Substitutions in a minibinder against a bacterial TfoX N-terminal domain-containing protein

The target is a bacterial TfoX N-terminal domain-containing protein: MLDSICPIHSSHYLCSNALSSNGASNMSVDSEFTAFVLDQLSSMGTFETSNQFGGTALLRNGAAFAKIKHGSLWLRVDAGNVDDFIEKGMVQYTYGKDGSRKLNFYETPAEVLEEAETLIQWATKACDAASRSKK

The starting minibinder: QSYEEIQRLAEEAFKEVQNDPDWQDILEEYSQNFDKQERKIFLEGVLRLAKKSSSKNSKKIVARLEMEIADINQ

Backbone model:
């Protein structure tokens, strides 16, 4: 694993080291942050990563519970967990000219990212949200 | 989602994405609730339409979706 000390902010990249998964393409833009997130989640149990739609998706049982894009970790939400994010003042993933389009993902609070146990708890609830969205 | 219904969504998604700079986010919005097989069907549908088109994003869509579909088949 990397020996670098990397403080975490959703708007910052502090380490320039790039690690790709076996057979991965040249993903340099978010590679350092991706490696950090994967290390923080290393005790979560099994999940997969995949390049989807210009970001890195994290999947459990084929359902994306998180995505890494625009320098942030976005966690899947539904009615079961969205209030946790709202209480922390976090924002929903939006896009489009006026920000009117939305995905069912919210930005992860920095204090959650900093603590692996807490991040795993929030990611597990995101897995539950992703599972509930399947029929 | 039946196969036929996913094909209709792929057609609608392609209409939106062919000239829109946010095409990747749009494809994600359409597919964010799909399981693995549904996502594959959807992406193959969009890919087929992009291959027949000369729109602004057609080449980008083809290149990205070929990689994503190959990754699903792993």
């Amino acid at each position: 694993m990397l020996d670098s000390i990397c403080p975490i902010h959703s708007s910052h990249y502090l380490c320039s080291n790039a690690l790709s998964s076996n057979g991965a393409s040249n993903m340099s833009v978010d590679s350092e942050f991706t490696a950090f997130v994967l290390d923080q989640l290393s005790s979560m149990g099994t999940f997969e990563t995949s390049n989807q739609f210009g970001g890195t998706a994290l999947l459990r049982n084929g359902a994306a519970f998180a995505k890494i894009k625009h320098g942030s970790l976005w966690l899947r939400v539904d009615a079961g967990n969205v209030d946790d994010f709202i209480e922390k003042g976090m924002v929903q993933y939006t896009y489009g000219k006026d920000g009117s389009r939305k995905l069912n993902f919210y930005e992860t609070p920095a204090e959650v990212l900093e603590e692996a146990e807490t991040l795993i708890q929030w990611a597990t609830k995101a897995c539950d949200a992703a599972s509930r969205s399947k029929k | 989602q039946s196969y036929e219904e996913i094909q209709r969504l792929a057609e609608e998604a392609f209409k939106e994405v062919q000239n829109d700079p946010d095409w990747q986010d749009i494809l994600e919005e359409y597919s964010q609730n799909f399981d693995k097989q549904e996502r594959k069907i959807f992406l193959e549908g969009v890919l087929r339409l992009a291959k027949k088109s000369s729109s602004k994003n057609s080449k980008k869509i083809v290149a990205r979706l070929e990689m994503e579909i190959a990754d699903i088949n792993q």

All structures and changes in binding here are computed predictions, not laboratory measurements.

Q: Does Glu28→His/Arg39→Leu in the binder reduce predicted binding?

A: Yes, sharply. In the starting design, Glu28 forms a salt bridge with target Lys67 and lies against target Phe53 and Leu103, while Arg39 rests on target Gln52. Losing the charge pair may matter, but the mutant cannot be placed reliably on the target.

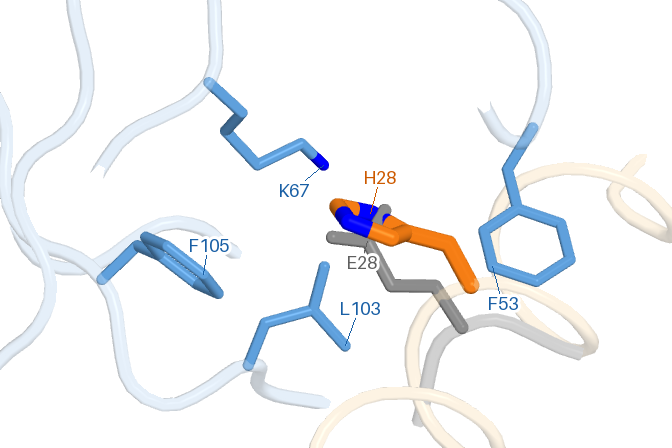
Glu28→His overlaid on the earlier pose, with the old side chain gray, the new orange, and target Phe53, Lys67 and Leu103 blue. Throughout, dashed lines are the polar contacts of just the one model drawn; the description keeps to bonds found in a majority of the models.

Q: What is the expected affinity change for Gln18→Glu/Asp35→Thr?

A: A large decrease. Binder position 18 has no stable contact either way, and position 35 only grazes the target. Elsewhere, binder Gln24 loses its hydrogen bond to target Gly54 and packing around target Phe53 shifts, but the contacts do not readily explain the drop.

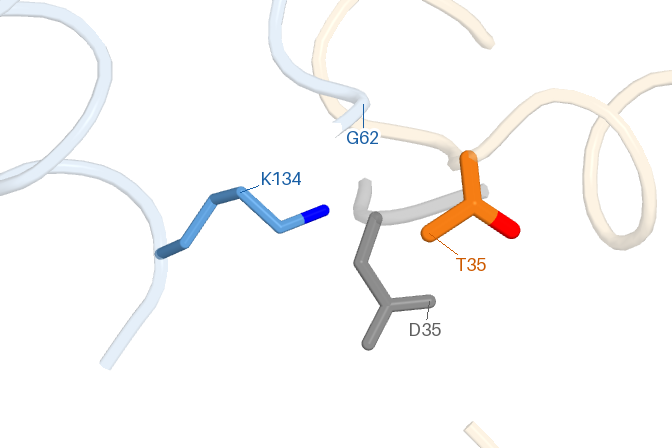
Asp35→Thr near target Gly62 and Lys134.

Q: What would you expect Ile26→Asp/Asn33→Thr to do to binding?

A: Weaken it greatly, by prediction, leaving no trustworthy pose. Binder Ile26 lies against target Tyr95, and binder Asn33 hydrogen-bonds to target Arg76. A charged aspartate probably suits the aromatic ring poorly, though either substitution could be responsible.

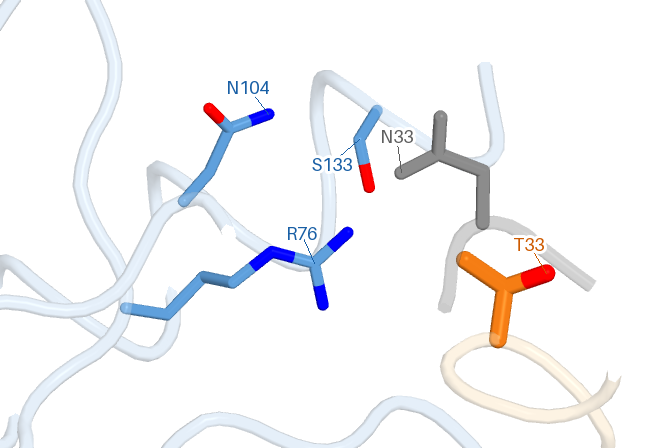
Asn33→Thr near target Arg76, Asn104 and Ser133.

Q: Is Asp25→Leu/Asn33→Lys predicted to bind more tightly than the best design so far?

A: No, less tightly. Leucine keeps contact with target Tyr95 but gives up the aspartate's salt bridge to target Lys69 and hydrogen bond to target Tyr93. Binder Lys33 merely brushes target Arg76, plausibly because both are positive.

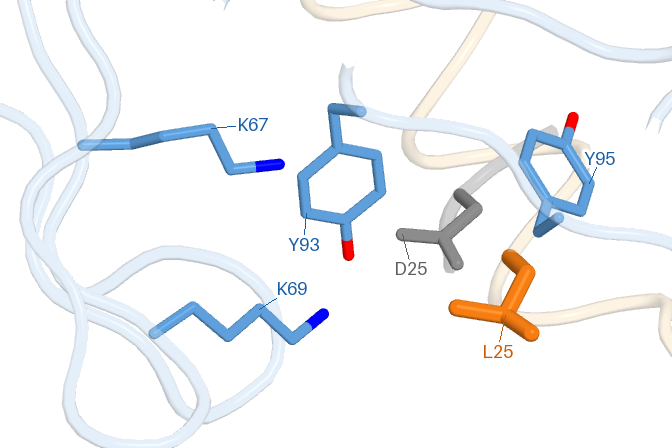
Asp25→Leu near target Lys67, Lys69, Tyr93 and Tyr95.

Q: Is Glu29→Asp/Asn33→Pro an upgrade?

A: No, a large predicted downgrade. The shorter acid still reaches target Tyr95 and Leu103 but loses the salt bridge to target Arg101. Proline drops the hydrogen bond to target Arg76, and the backbone of binder Gln32 also lets go of that arginine.

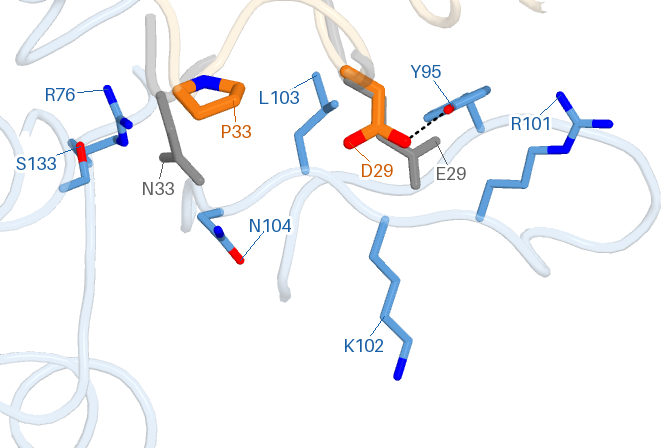
Glu29→Asp/Asn33→Pro near target Arg76, Tyr95, Arg101 and Leu103.

Q: Does Phe34→Leu/Glu68→Leu reduce binding?

A: No, predicted binding increases, and both substitutions are carried forward. Binder position 68 stays against target Gln52 and trades a hydrogen bond to the backbone of target Phe53 for packing against that residue, a natural role for leucine. Position 34 loses only a faint touch on target Lys134, while binder Arg39 shifts from target Gln52 to Gly62.

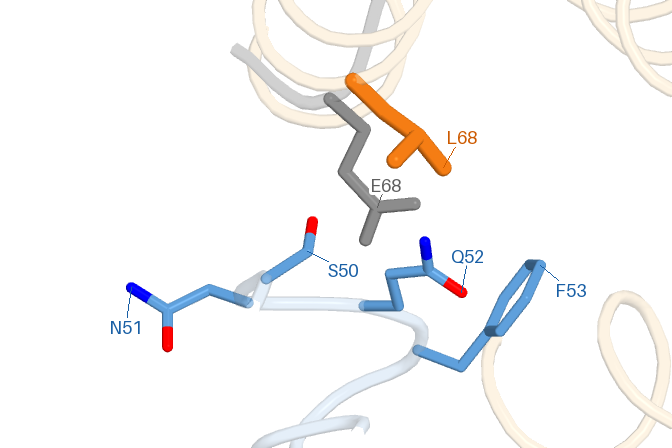
Glu68→Leu near target Gln52 and Phe53.

Q: What is the expected affinity change for Asp25→Ile/Asn33→Tyr?

A: A decrease, with the binder sitting differently. Isoleucine meets target Tyr95 and Leu103 but lacks the aspartate's links to target Lys69 and Tyr93. Binder Tyr33 finds no lasting partner to replace target Arg76. These polar links may help set the pose.

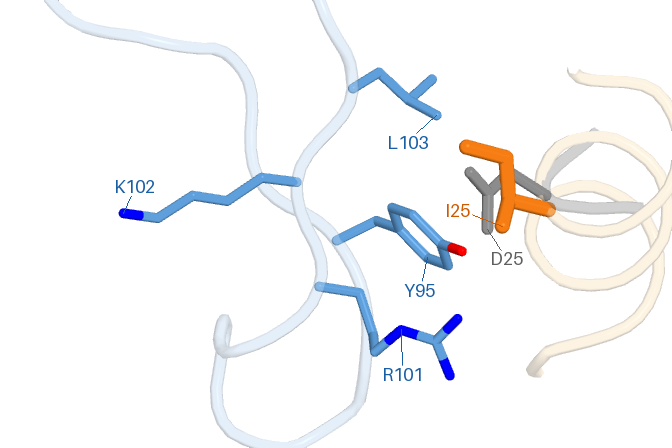
Asp25→Ile near target Tyr95 and Leu103, with the old binder overlaid on the new pose.

Q: What would you expect from Leu27→Lys/Tyr30→Trp/Asp71→Phe?

A: Much weaker predicted binding, with no dependable pose. Binder Leu27 lies against target Phe53, whereas Tyr30 and Asp71 make little or no contact. Putting a charge on that hydrophobic patch is a plausible cause, though not an isolated one.

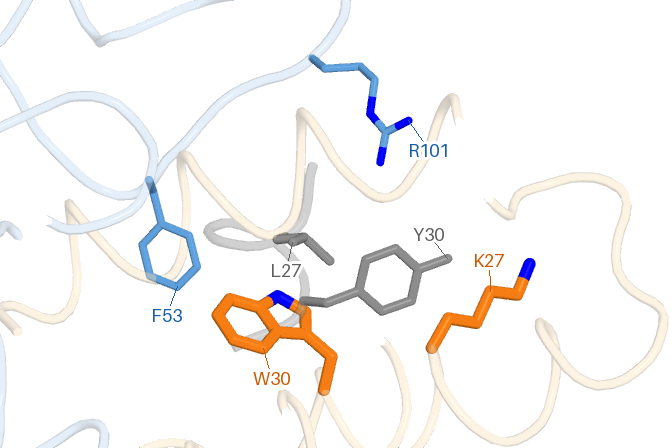
Leu27→Lys/Tyr30→Trp overlaid on the earlier pose, near target Phe53 and Arg101.

Q: Does Gln1→Glu/Leu43→Trp bind more tightly than the best design so far?

A: No, less tightly, as modelled. Tryptophan settles against target Phe53, which the leucine only skims, and position 1 loses a glancing contact with target Lys135. The added packing leaves the decline unexplained.

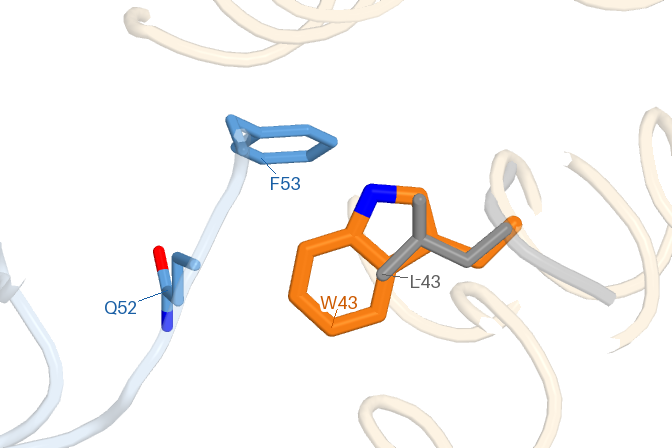
Leu43→Trp near target Gln52 and Phe53.

Q: Is Asn33→Asp/Leu68→Glu an upgrade?

A: No, a steep predicted downgrade. Binder Asp33 turns the hydrogen bond with target Arg76 into a salt bridge, and Glu68 regains its bond to the backbone of target Phe53. Both look favorable, so the contacts offer no explanation; stripping water from the new charges might cost more than they return.

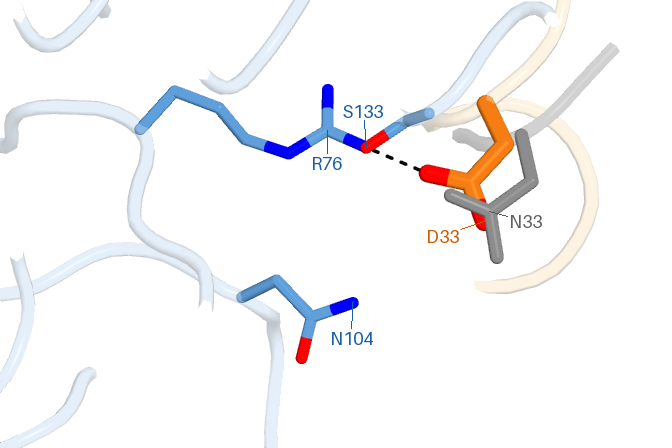
Asn33→Asp near target Arg76, Asn104 and Ser133.

Q: Does Glu16→Lys/Ile26→Thr reduce binding?

A: Yes, predicted binding falls. The charge reversal removes a salt bridge to target Arg101. Threonine hydrogen-bonds to that arginine but gives up isoleucine's packing against target Tyr95, and the new bond apparently cannot cover the losses.

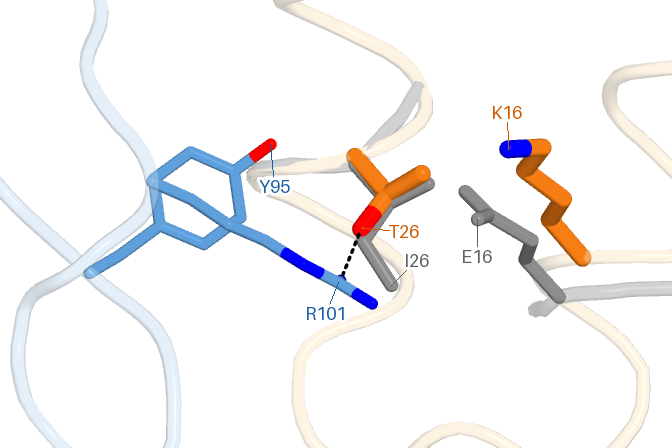
Glu16→Lys/Ile26→Thr near target Tyr95 and Arg101.

Q: What is the expected affinity change for Gln24→Glu/Val46→Ile/Leu68→Glu?

A: None to speak of, and the mutant is not kept. Binder position 24 stays on target Phe53 but loses its bond to target Gly54, position 46 stays out of contact, and Glu68 swaps packing for a backbone hydrogen bond at target Phe53. Since Glu68 is tolerated here, Asp33 is the likelier culprit in Asn33→Asp/Leu68→Glu.

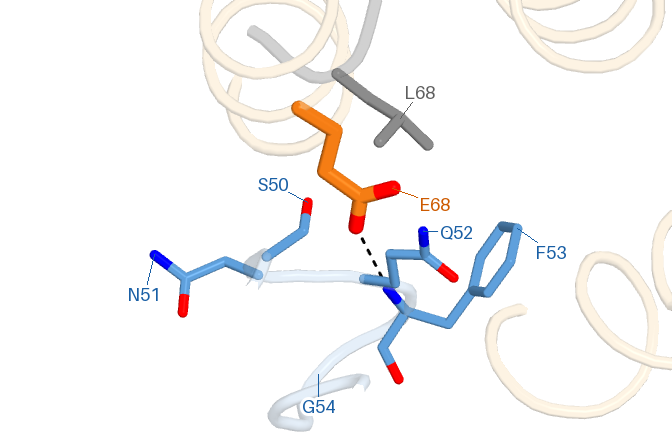
Leu68→Glu near target Gln52, Phe53 and Gly54.

Q: What would you expect Arg64→Glu/Met67→Arg to do to binding?

A: Strengthen it greatly, by prediction, and both are kept. Neither old residue holds a stable contact, but Glu64 now hydrogen-bonds to the backbone of target Phe53, and Arg67 to that of target Asn51. These long polar side chains seem to anchor the fourth helix, outweighing lost bonds to target Gly54 and Gly62.

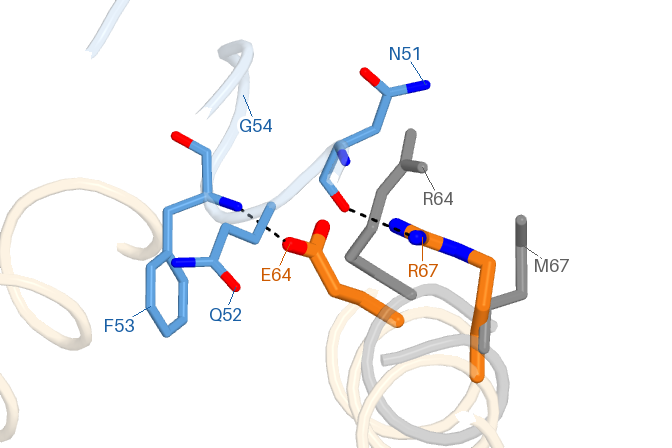
Arg64→Glu/Met67→Arg near target Asn51 and Phe53.

Q: Is Gln32→Trp/Glu64→Met predicted to bind more tightly than the best design so far?

A: No, far less tightly. Tryptophan leans on target Arg76 and Phe105, but the glutamine's hydrogen bonds to target Arg76 and Asn104 disappear. Methionine touches target Phe53 without bonding to its backbone. Packing appears a poor replacement at one or both positions.

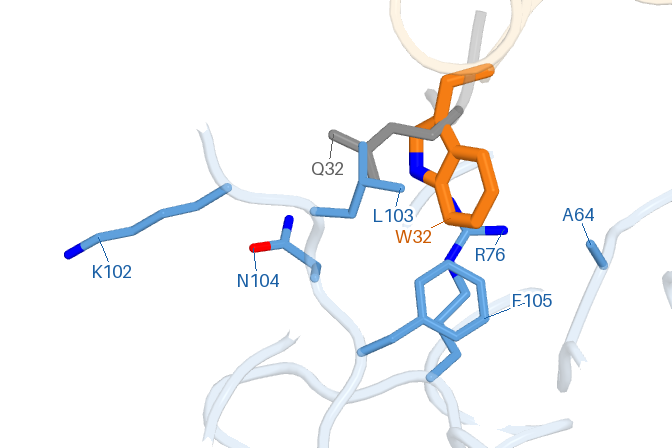
Gln32→Trp near target Arg76, Asn104 and Phe105.

Q: Is Tyr3→Phe/Asp35→Tyr/Leu68→Glu an upgrade?

A: No, a predicted downgrade. Binder position 3 stays out of contact, Tyr35 rests on target Lys134 as the aspartate does, and Glu68 adds a bond to the backbone of target Phe53. No lost contact explains this, though Glu68 might now repel binder Glu64, one helical turn away.

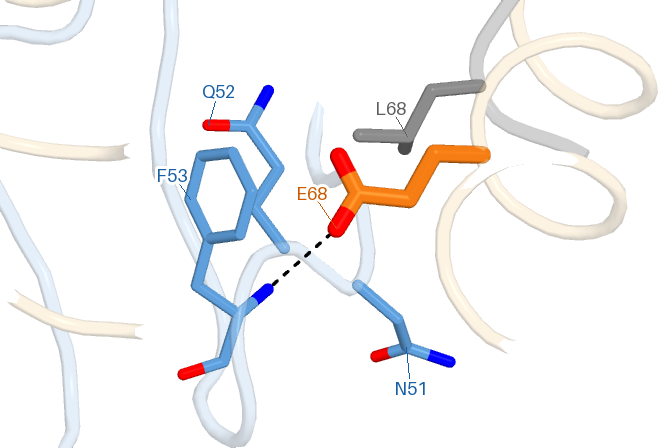
Leu68→Glu near target Asn51, Gln52 and Phe53.

Q: Does Leu34→Tyr/Asp35→Tyr/Asp71→Glu reduce binding?

A: No, predicted binding increases, and all three are kept. Binder Tyr34 gains contact with target Lys135, and the longer Glu71 hydrogen-bonds to target Ser50. Tyr35 spreads beyond target Lys134 onto Gly62, Ala63 and Ala130, bonding to target Arg76 and the Ala130 backbone. It lacks this fit in the previous mutant, so it may depend on its neighbors.

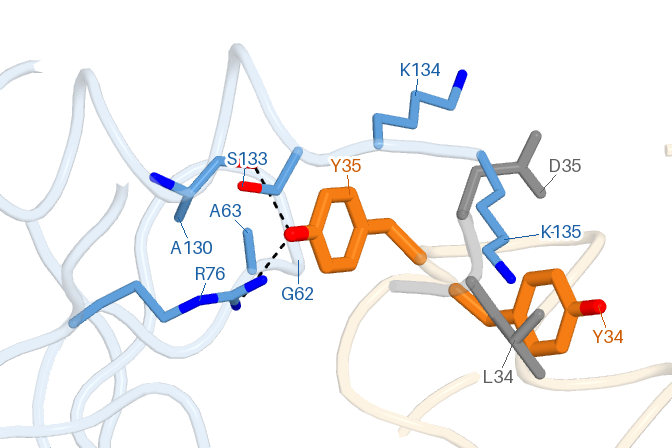
Leu34→Tyr/Asp35→Tyr near target Gly62, Ala63, Arg76, Ala130, Lys134 and Lys135.

The best design overall carries Phe34→Tyr/Asp35→Tyr/Arg64→Glu/Met67→Arg/Glu68→Leu/Asp71→Glu and is predicted to bind far better than the start, with a confidently modelled interface: QSYEEIQRLAEEAFKEVQNDPDWQDILEEYSQNYYKQERKIFLEGVLRLAKKSSSKNSKKIVAELERLIAEINQ

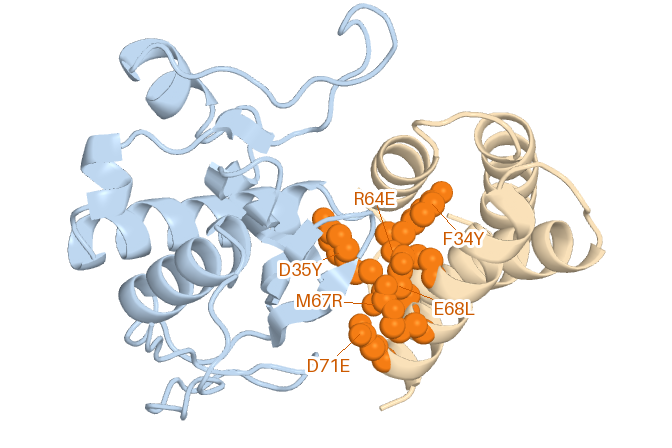
The final complex, with the target pale blue, the binder pale orange and side chains that differ from the start as orange spheres.

What does this target want from a binder? The predictions favor acids facing its basic residues: binder Glu16 and Glu29 at target Arg101, Asp25 at target Lys69, and Glu28 at target Lys67. Hydrophobic side chains suit its aromatic rings, with binder Ile26 on target Tyr95, and Leu27 and Leu68 on target Phe53. Near target Arg76, they favor the binder's neutral amides Gln32 and Asn33, followed by two loop tyrosines. On the fourth helix, they favor long polar side chains at 64, 67 and 71 that hydrogen-bond along target Ser50 to Phe53.

The predictions disfavor mutants that remove or shorten those acids, make positions 26 or 27 polar, replace Asn33, or exchange hydrogen bonds at 32 and 64 for nonpolar contact. Every mutant combines substitutions, so each single-position preference remains an inference.